The target was a ketosteroid isomerase-related protein from Variovorax sp. HW608, or possibly one domain of it. Its site centred on a helical stretch and took in the neighbouring loops and a short piece of strand.

Target sequence: MAHTVAEQALIETAKEYLRRVDAGRGDVAELCTDDVEVYFPKFGIAKGKQALFELGSGLFTRVSEISHDQQSLLCVANGDDVVVEGLSRGKTKSGVEWVGGNTPTGRFCNVFHFREGRIDRVHIHLDPDYGGEDRDRFLWGTDRSW

Starting binder, an 83-residue minibinder: GIEEALVELYEILLELQKNNPNDEEVKELVEMYFKVRFMFMALQNRIRKNGEDDEESREMMEEIEEMLEELQERMEEFMERHQ

Folding the sequences together gives this model.
């Protein structure tokens, strides 16, 4: 898919967002507007750079390691909208490892919107059951692919 | 240490936010608090993985300590102005 130069720059900003989150960098918020809207499952919708940090610090109460595989990213842009789908991996504080593509959780899809080159909305869609505690809840049997 | 300071600051900031819900400086202080908390928890996880003598972890700790000192100083100044 061919993206404009402007769209490609937004894609690179979305990728940089993931790198800064993985590194625990406080300057991840500098990629965002002051009124950025954040959605994450169970966290809900909140606004402001405070929401980014509240989400991240809350996740770190249960997750000890997380990274987003930059080589796995499928990025689609149309104007100021960028969708990034990909794979994460990490470990819970209790020691359970997830590896996107090999475990039930780990696939994610982030829907970004930009205003003047900065993120004013990021909606994060994923299965937040990093420990796999809910794996068998739906009784779909064994031998699932991820 | 930093963990104890973050617990104490959180309680104070909740009270400031409750008493000054639309104050822009209080909003900035709360944002800064969560930023420091986020960075610190990420650093703790890094130290657990890599050990305490990692130079990058030491640099992150210094940054967090500087931000925490700034946060404490700004909170004290705010409270003095609003006695």
């Amino acid at each position: 898919m061919a993206h404009t130069v402007a769209e490609q720059a937004l894609i690179e900003t979305a990728k940089e967002y993931l790198r800064r989150v993985d590194a625990g960098r406080g300057d991840v918020a500098e990629l965002c507007t002051d009124d950025v809207e954040v959605y994450f499952p169970k966290f809900g919708i909140a606004k402001g750079k405070q929401a980014l940090f509240e989400l991240g610090s809350g996740l770190f109460t249960r997750v000890s390691e997380i990274s987003h595989d930059q080589q796995s990213l499928l990025c689609v842009a149309n104007g100021d909208d960028v969708v990034v789908e990909g794979l994460s991996r990490g470990k819970t504080k209790s020691g359970v490892e997830w590896v996107g593509g090999n475990t039930p959780t780990g696939r994610f899809c982030n829907v970004f919107h930009f205003r003047e080159g900065r993120i004013d909305r990021v909606h994060i869609h994923l299965d937040p059951d990093y420990g796999g505690e809910d794996r068998d809840r739906f009784l779909w049997g064994t031998d699932r692919s991820w | 240490g930093i963990e104890e300071a973050l617990v104490e600051l959180y309680e104070i900031l909740l009270e400031l936010q409750k008493n000054n819900p639309n104050d822009e400086e209080v909003k900035e202080l709360v944002e800064m608090y969560f930023k420091v908390r986020f960075m610190f928890m990420a650093l703790q996880n890094r130290i657990r993985k890599n050990g305490e003598d990692d130079e990058e972890s030491r640099e992150m700790m210094e940054e967090i300590e500087e931000m925490l000192e700034e946060l404490q100083e700004r909170m004290e100044e705010f409270m003095e102005r609003h006695q």

The helical stretch presented target Q50, F53, E54, G56, S57, F60 and T61. Target G24 and G26 lay alongside, with V63, S64, E65 and K93 at one end. The binder met this surface with its second helix. All structures and binding outcomes here were predicted, and none was measured. Each mutant was built on, and compared with, the best design so far, called the reference. Every substitution was in the binder.

## Mutant 1

N45->Y ranked worse than the starting design. Binder N45 had hydrogen-bonded to the backbone of target V63 and S64. Tyrosine still touched S64 and reached target E65 through packing and a hydrogen bond, but lost both backbone bonds. A compact amide probably suited this exposed backbone better than a long ring.

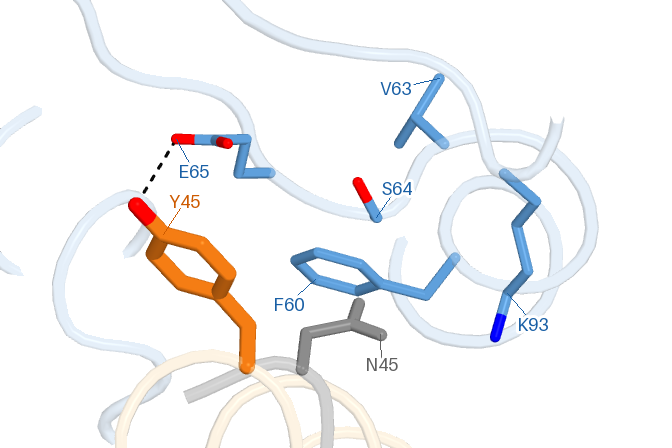
N45->Y near target V63, S64 and E65, with the old side chain gray, the new one orange and target residues blue. Dashes in these pictures mark polar contacts in a single prediction; a bond that most other predictions lack is treated as absent in the text.

## Mutant 2

With F38->H, the modelled interface deteriorated sharply. The phenylalanine had rested against target G24, F53, G56 and F60, and the mutant could not be placed reliably. Two aromatic rings and two glycines offer a shallow, largely nonpolar seat, presumably a poor match for the smaller, polar histidine.

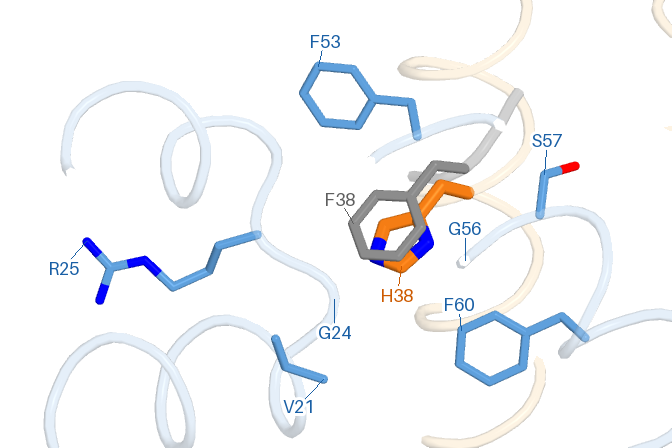
F38->H among target G24, F53, G56 and F60.

## Mutant 3

F34->W was superior by the score and became the reference. Tryptophan kept the contacts with target Q50, F53 and E54 and extended to S57, which also gained a hydrogen bond with the backbone of binder F38. The larger ring probably covered more of the target helix.

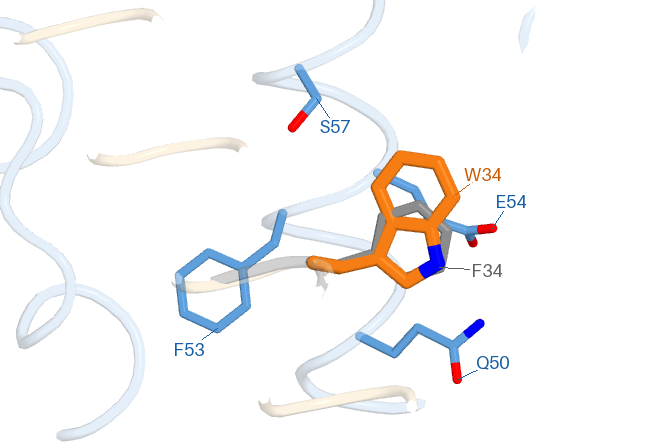
F34->W beside target Q50, F53, E54 and S57.

## Mutant 4

F38->P + A42->S + R48->Y ranked far worse, with no dependable binding mode. Binder F38 and A42 had both contacted target G24 and F60, while R48 only grazed target S64. Proline removed the ring and may have disrupted the helix, although the three effects could not be separated.

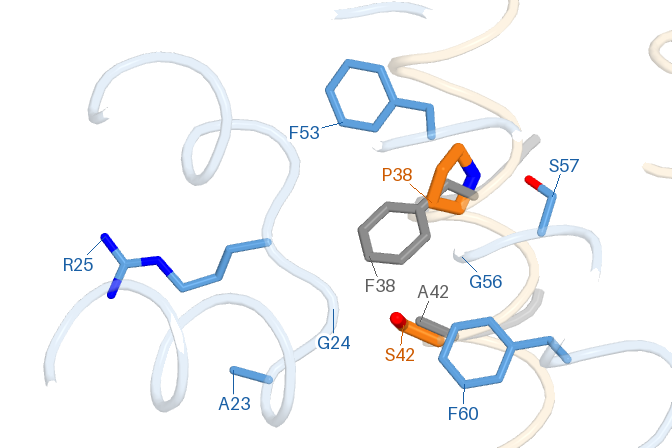
F38->P + A42->S overlaid on the reference pose, near target G24, F53 and F60.

## Mutant 5

M41->H ranked about level with the reference and was not retained. Methionine had lain against target S57, F60 and T61. Histidine kept T61 and hydrogen-bonded to the side chain and backbone of S57. Binder N45 gained bonds to the target backbone, while binder E31 and R37 lost contacts and F38 lost its backbone bond. Gains and losses apparently cancelled.

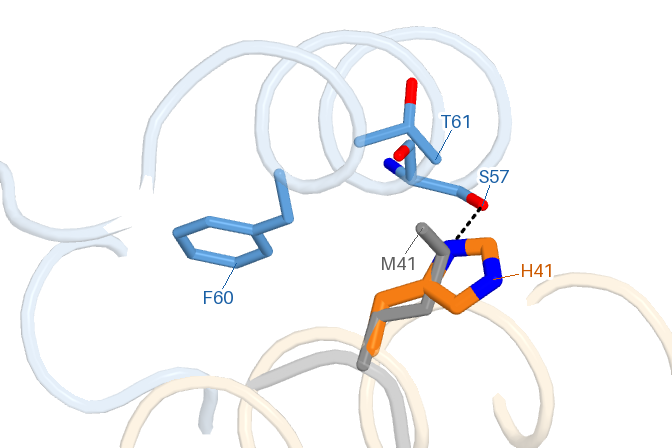
M41->H beside target S57, F60 and T61.

## Mutant 6

N45->Y, now in the W34 background, was far inferior by the score. The asparagine had bonded to the backbone of target S64, and without it the binder's placement became uncertain. The direction matched mutant 1, but the contacts did not explain the larger penalty.

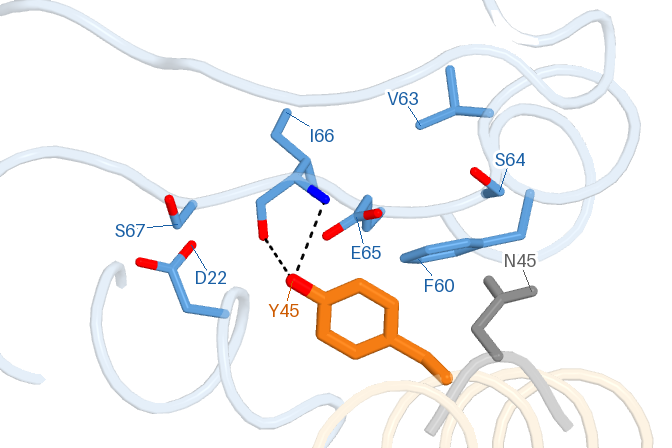
N45->Y near target V63, S64 and E65.

## Mutant 7

E31->Y made the modelled interface deteriorate severely. Glutamate had rested against target K49 and Q50, and no reliable arrangement emerged for the mutant. A bulky ring may have fitted this polar edge badly, or the negative charge near the target lysine may have mattered.

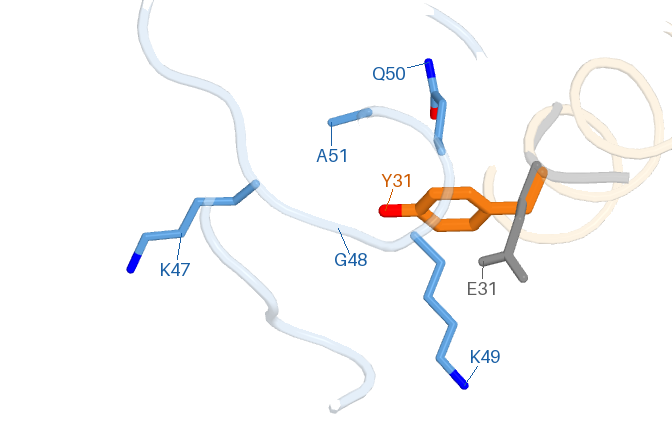
E31->Y overlaid on the reference pose, near target K49 and Q50.

## Mutant 8

R37->N + F38->M + N45->M ranked worse. Binder N37 hydrogen-bonded to target S57, which arginine had simply touched. Binder M38 kept target F53, G56 and F60 but lost G24. Binder M45 spread over target F60, V63, S64 and E65 but gave up the backbone bond to S64. Either loss could have outweighed the new contacts.

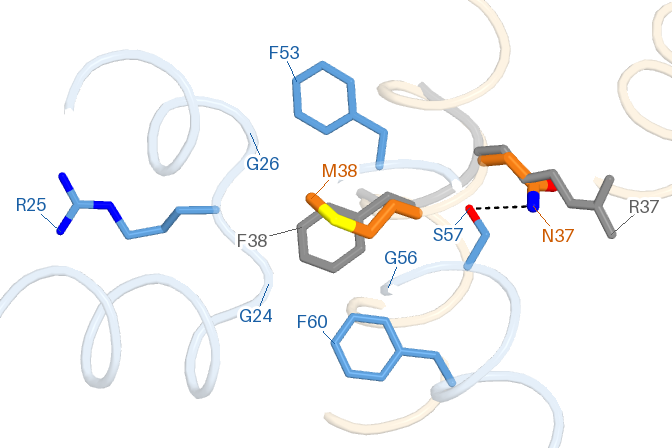
F38->M + R37->N near target G24, F53, S57 and F60.

## Mutant 9

Binder K49->Q was much inferior by the score, and its position on the target was unresolved. The lysine had only brushed target E65, too little contact to explain the result. Losing a positive charge near that glutamate was a possible cause.

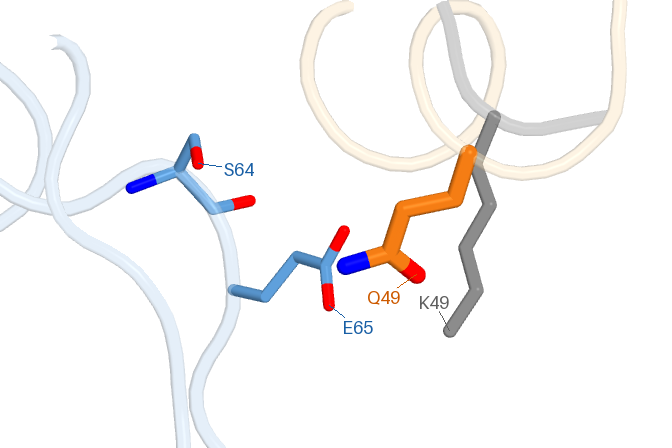
Binder K49->Q overlaid on the reference pose, near target S64 and E65.

## Mutant 10

M39->A ranked far worse and gave no convincing complex. Methionine had covered target G26. Because glycine has no side chain to offer, the binder may have needed more reach here than alanine provided.

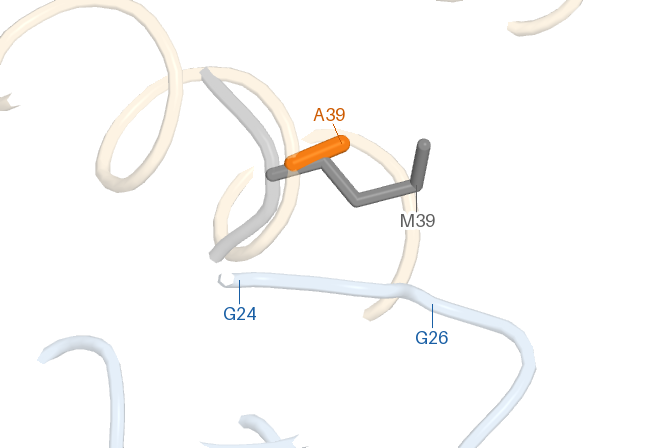
M39->A overlaid on the reference pose, near target G24 and G26.

## Mutant 11

The modelled interface improved with V30->M, which joined W34 in the reference. Valine had packed against target Q50, whereas methionine made only marginal contact, so the contacts did not account for the gain. Methionine's greater preference for helices may have helped.

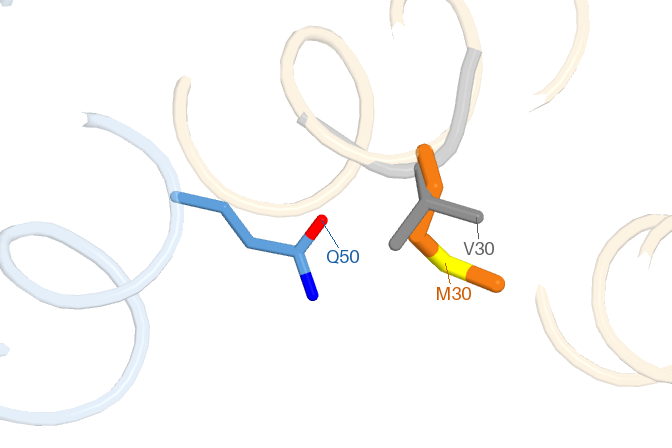
V30->M beside target Q50.

## Mutant 12

N20->H + E31->I + K35->E was far inferior by the score. Binder loop position 20 had no consistent target contact in either form. Binder I31 still met target Q50, and E35 still met target G26 and F53. The unchanged contacts left the decline unexplained, though the altered charges were candidates.

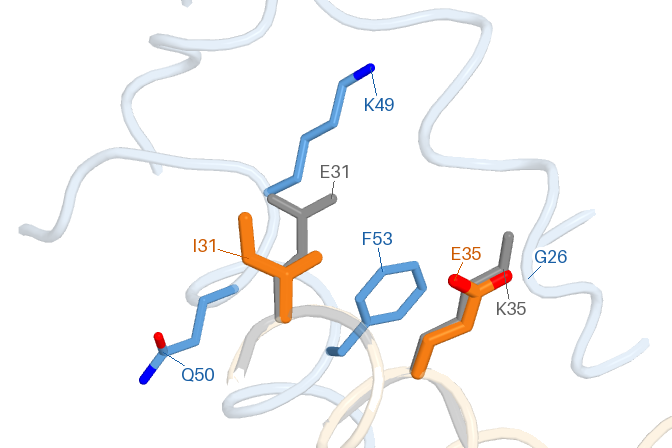
K35->E + E31->I near target G26, K49, Q50 and F53.

## Mutant 13

For F38->M + N45->Q + K49->L, the modelled interface deteriorated greatly, and no reliable placement remained. The substitutions removed the ring against target F53 and F60, lengthened the amide that had bonded to the backbone of target V63 and S64, and eliminated the charge beside target E65. Any of these could have contributed.

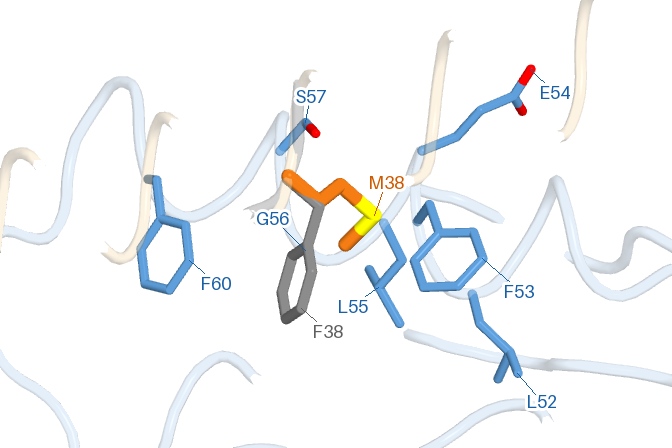
F38->M overlaid on the reference pose, near target F53, G56 and F60.

## Mutant 14

F38->R + A42->S + R48->E ranked far worse, leaving the binding mode undefined. Binder positions 38 and 42, both facing target G24 and F60, became charged and polar respectively. This plausibly overwhelmed any benefit from removing the positive charge of binder R48 near target K93.

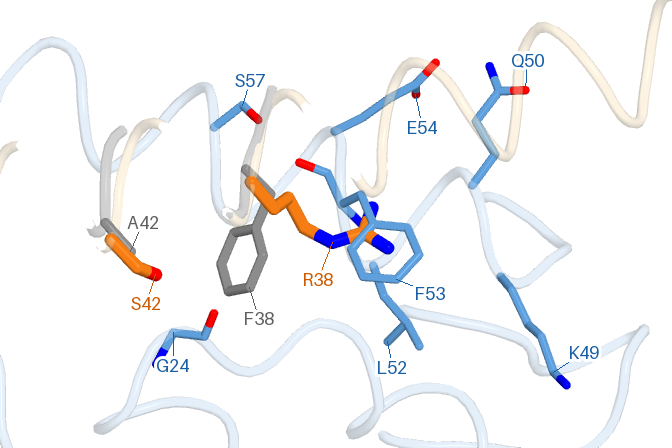
F38->R + A42->S overlaid on the reference pose, near target G24, F53 and S57.

## Mutant 15

M41->L was roughly equivalent by the score, and the reference stood. Leucine reproduced methionine's contacts with target S57, F60 and T61. Together with mutant 5, this suggested a position tolerant of different medium-sized side chains.

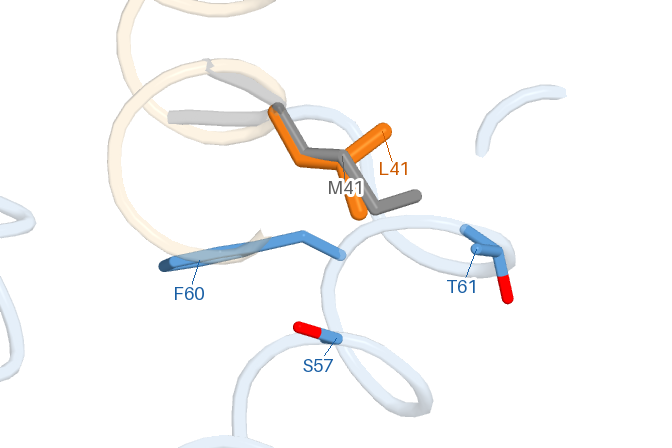
M41->L beside target S57, F60 and T61.

## Mutant 16

K27->Q + K35->Q + F38->N ranked much worse and could not be positioned with confidence. Binder K27 had only skimmed target Q50, while K35 had lain against target G26 and F53. Given mutant 2, a polar residue at binder position 38 was the likeliest cause, but it was not isolated.

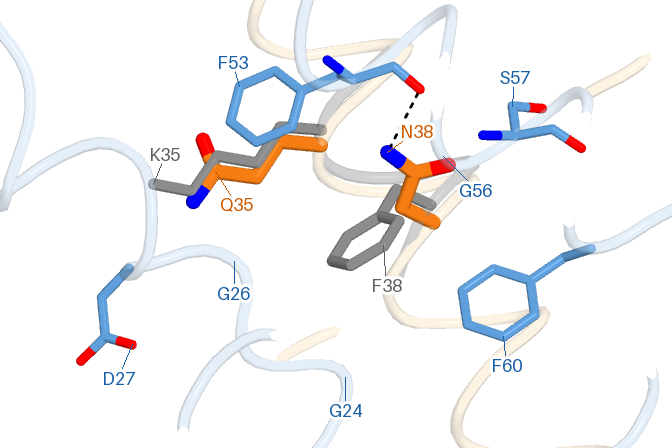
F38->N + K35->Q near target G24, G26, F53 and F60.

## Mutant 17

M30->H + W34->F + N45->F was far inferior by the score, with no trustworthy pose. The mutant replaced the methionine near target Q50, gave up the tryptophan that reached target S57, and removed the amide bonded to the backbone of target V63 and S64. Earlier single substitutions had favoured all three outgoing residues, so the penalty may have been shared.

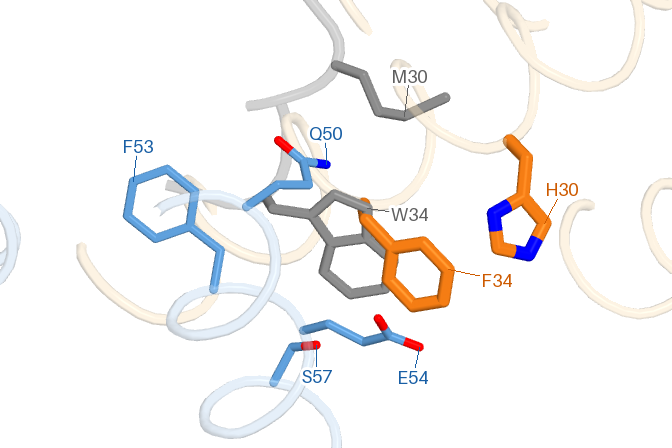
W34->F + M30->H near target Q50, F53, E54 and S57.

## Mutant 18

With M41->L + R48->E + K49->R, the modelled interface improved, and all three entered the reference. Binder L41 kept methionine's contacts. Binder E48 only grazed target K93 but removed the like-charge pairing there. Binder R49 stayed against target E65 and added a hydrogen bond to the backbone of target S64. Binder N45 gained bonds to target K93 and the F60 backbone, while binder R37 drew back from target S57. Since M41->L alone had been neutral, the gain probably arose at position 48, 49 or both.

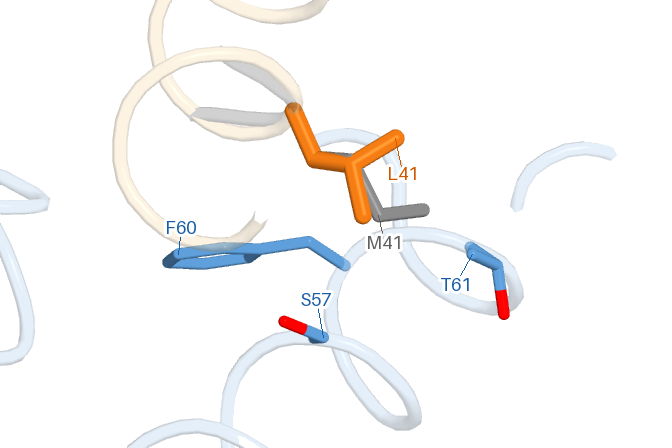
M41->L beside target S57, F60 and T61.

## Mutant 19

R37->L ranked about the same and was not adopted. Leucine packed against target S57 where arginine had made little contact, but binder L41 lost its contact with target T61. The exchange appeared to be even.

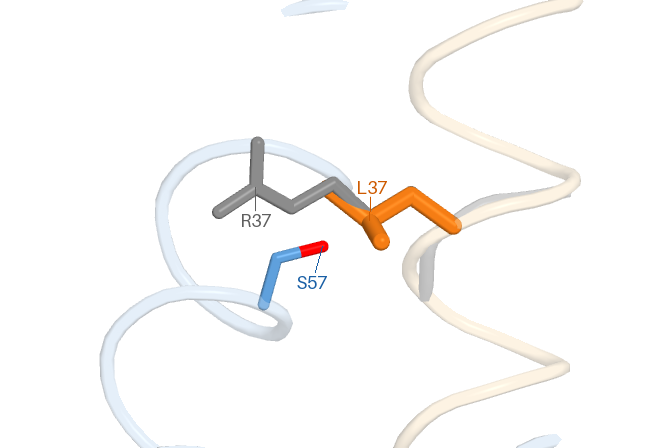
R37->L beside target S57.

## Final design and preferences of the site

Mutant 18 was the best design overall, carrying V30->M + F34->W + M41->L + R48->E + K49->R. It ranked far better than the start, and its interface was predicted with confidence.

Final binder sequence: GIEEALVELYEILLELQKNNPNDEEVKELMEMYWKVRFMFLALQNRIERNGEDDEESREMMEEIEEMLEELQERMEEFMERHQ

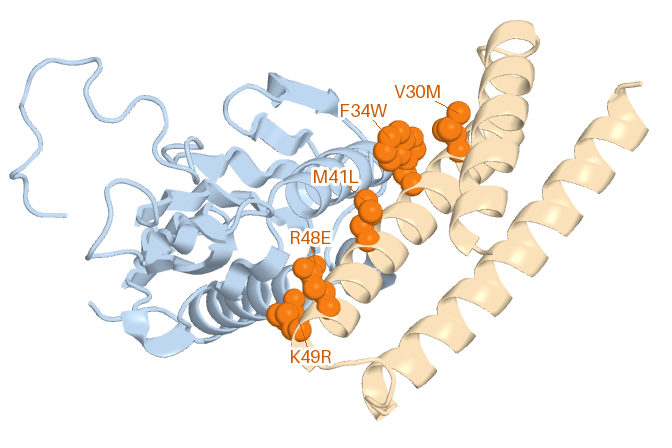
The final complex, with the target pale blue, the binder pale orange and side chains that differ from the start as orange spheres.

The predictions favoured an aromatic centre on the binder helix: tryptophan at 34 along target Q50, F53, E54 and S57, and phenylalanine at 38 against target G24, F53, G56 and F60. Every mutant lacking F38 ranked worse, though only histidine was tested alone. Nearby, they favoured methionine over alanine at binder 39, against target G26. Binder position 41 accepted methionine, leucine or histidine, and 37 accepted arginine or leucine. Binder K35 and A42 were replaced only in unfavourable combinations, so their individual importance remained open.

At one end of the site, the predictions favoured asparagine at binder 45 to bond with the target backbone, and a positive residue at binder 49 beside target E65. Glutamate at binder 48, near target K93, was supported only in combination. At the other end, they favoured retaining binder E31 by target K49 and Q50, with methionine at binder 30. The changes to avoid, by these predictions, were polar residues at binder 38, bulky rings at 31 or 45, a short side chain at 39 and loss of the positive charge at 49.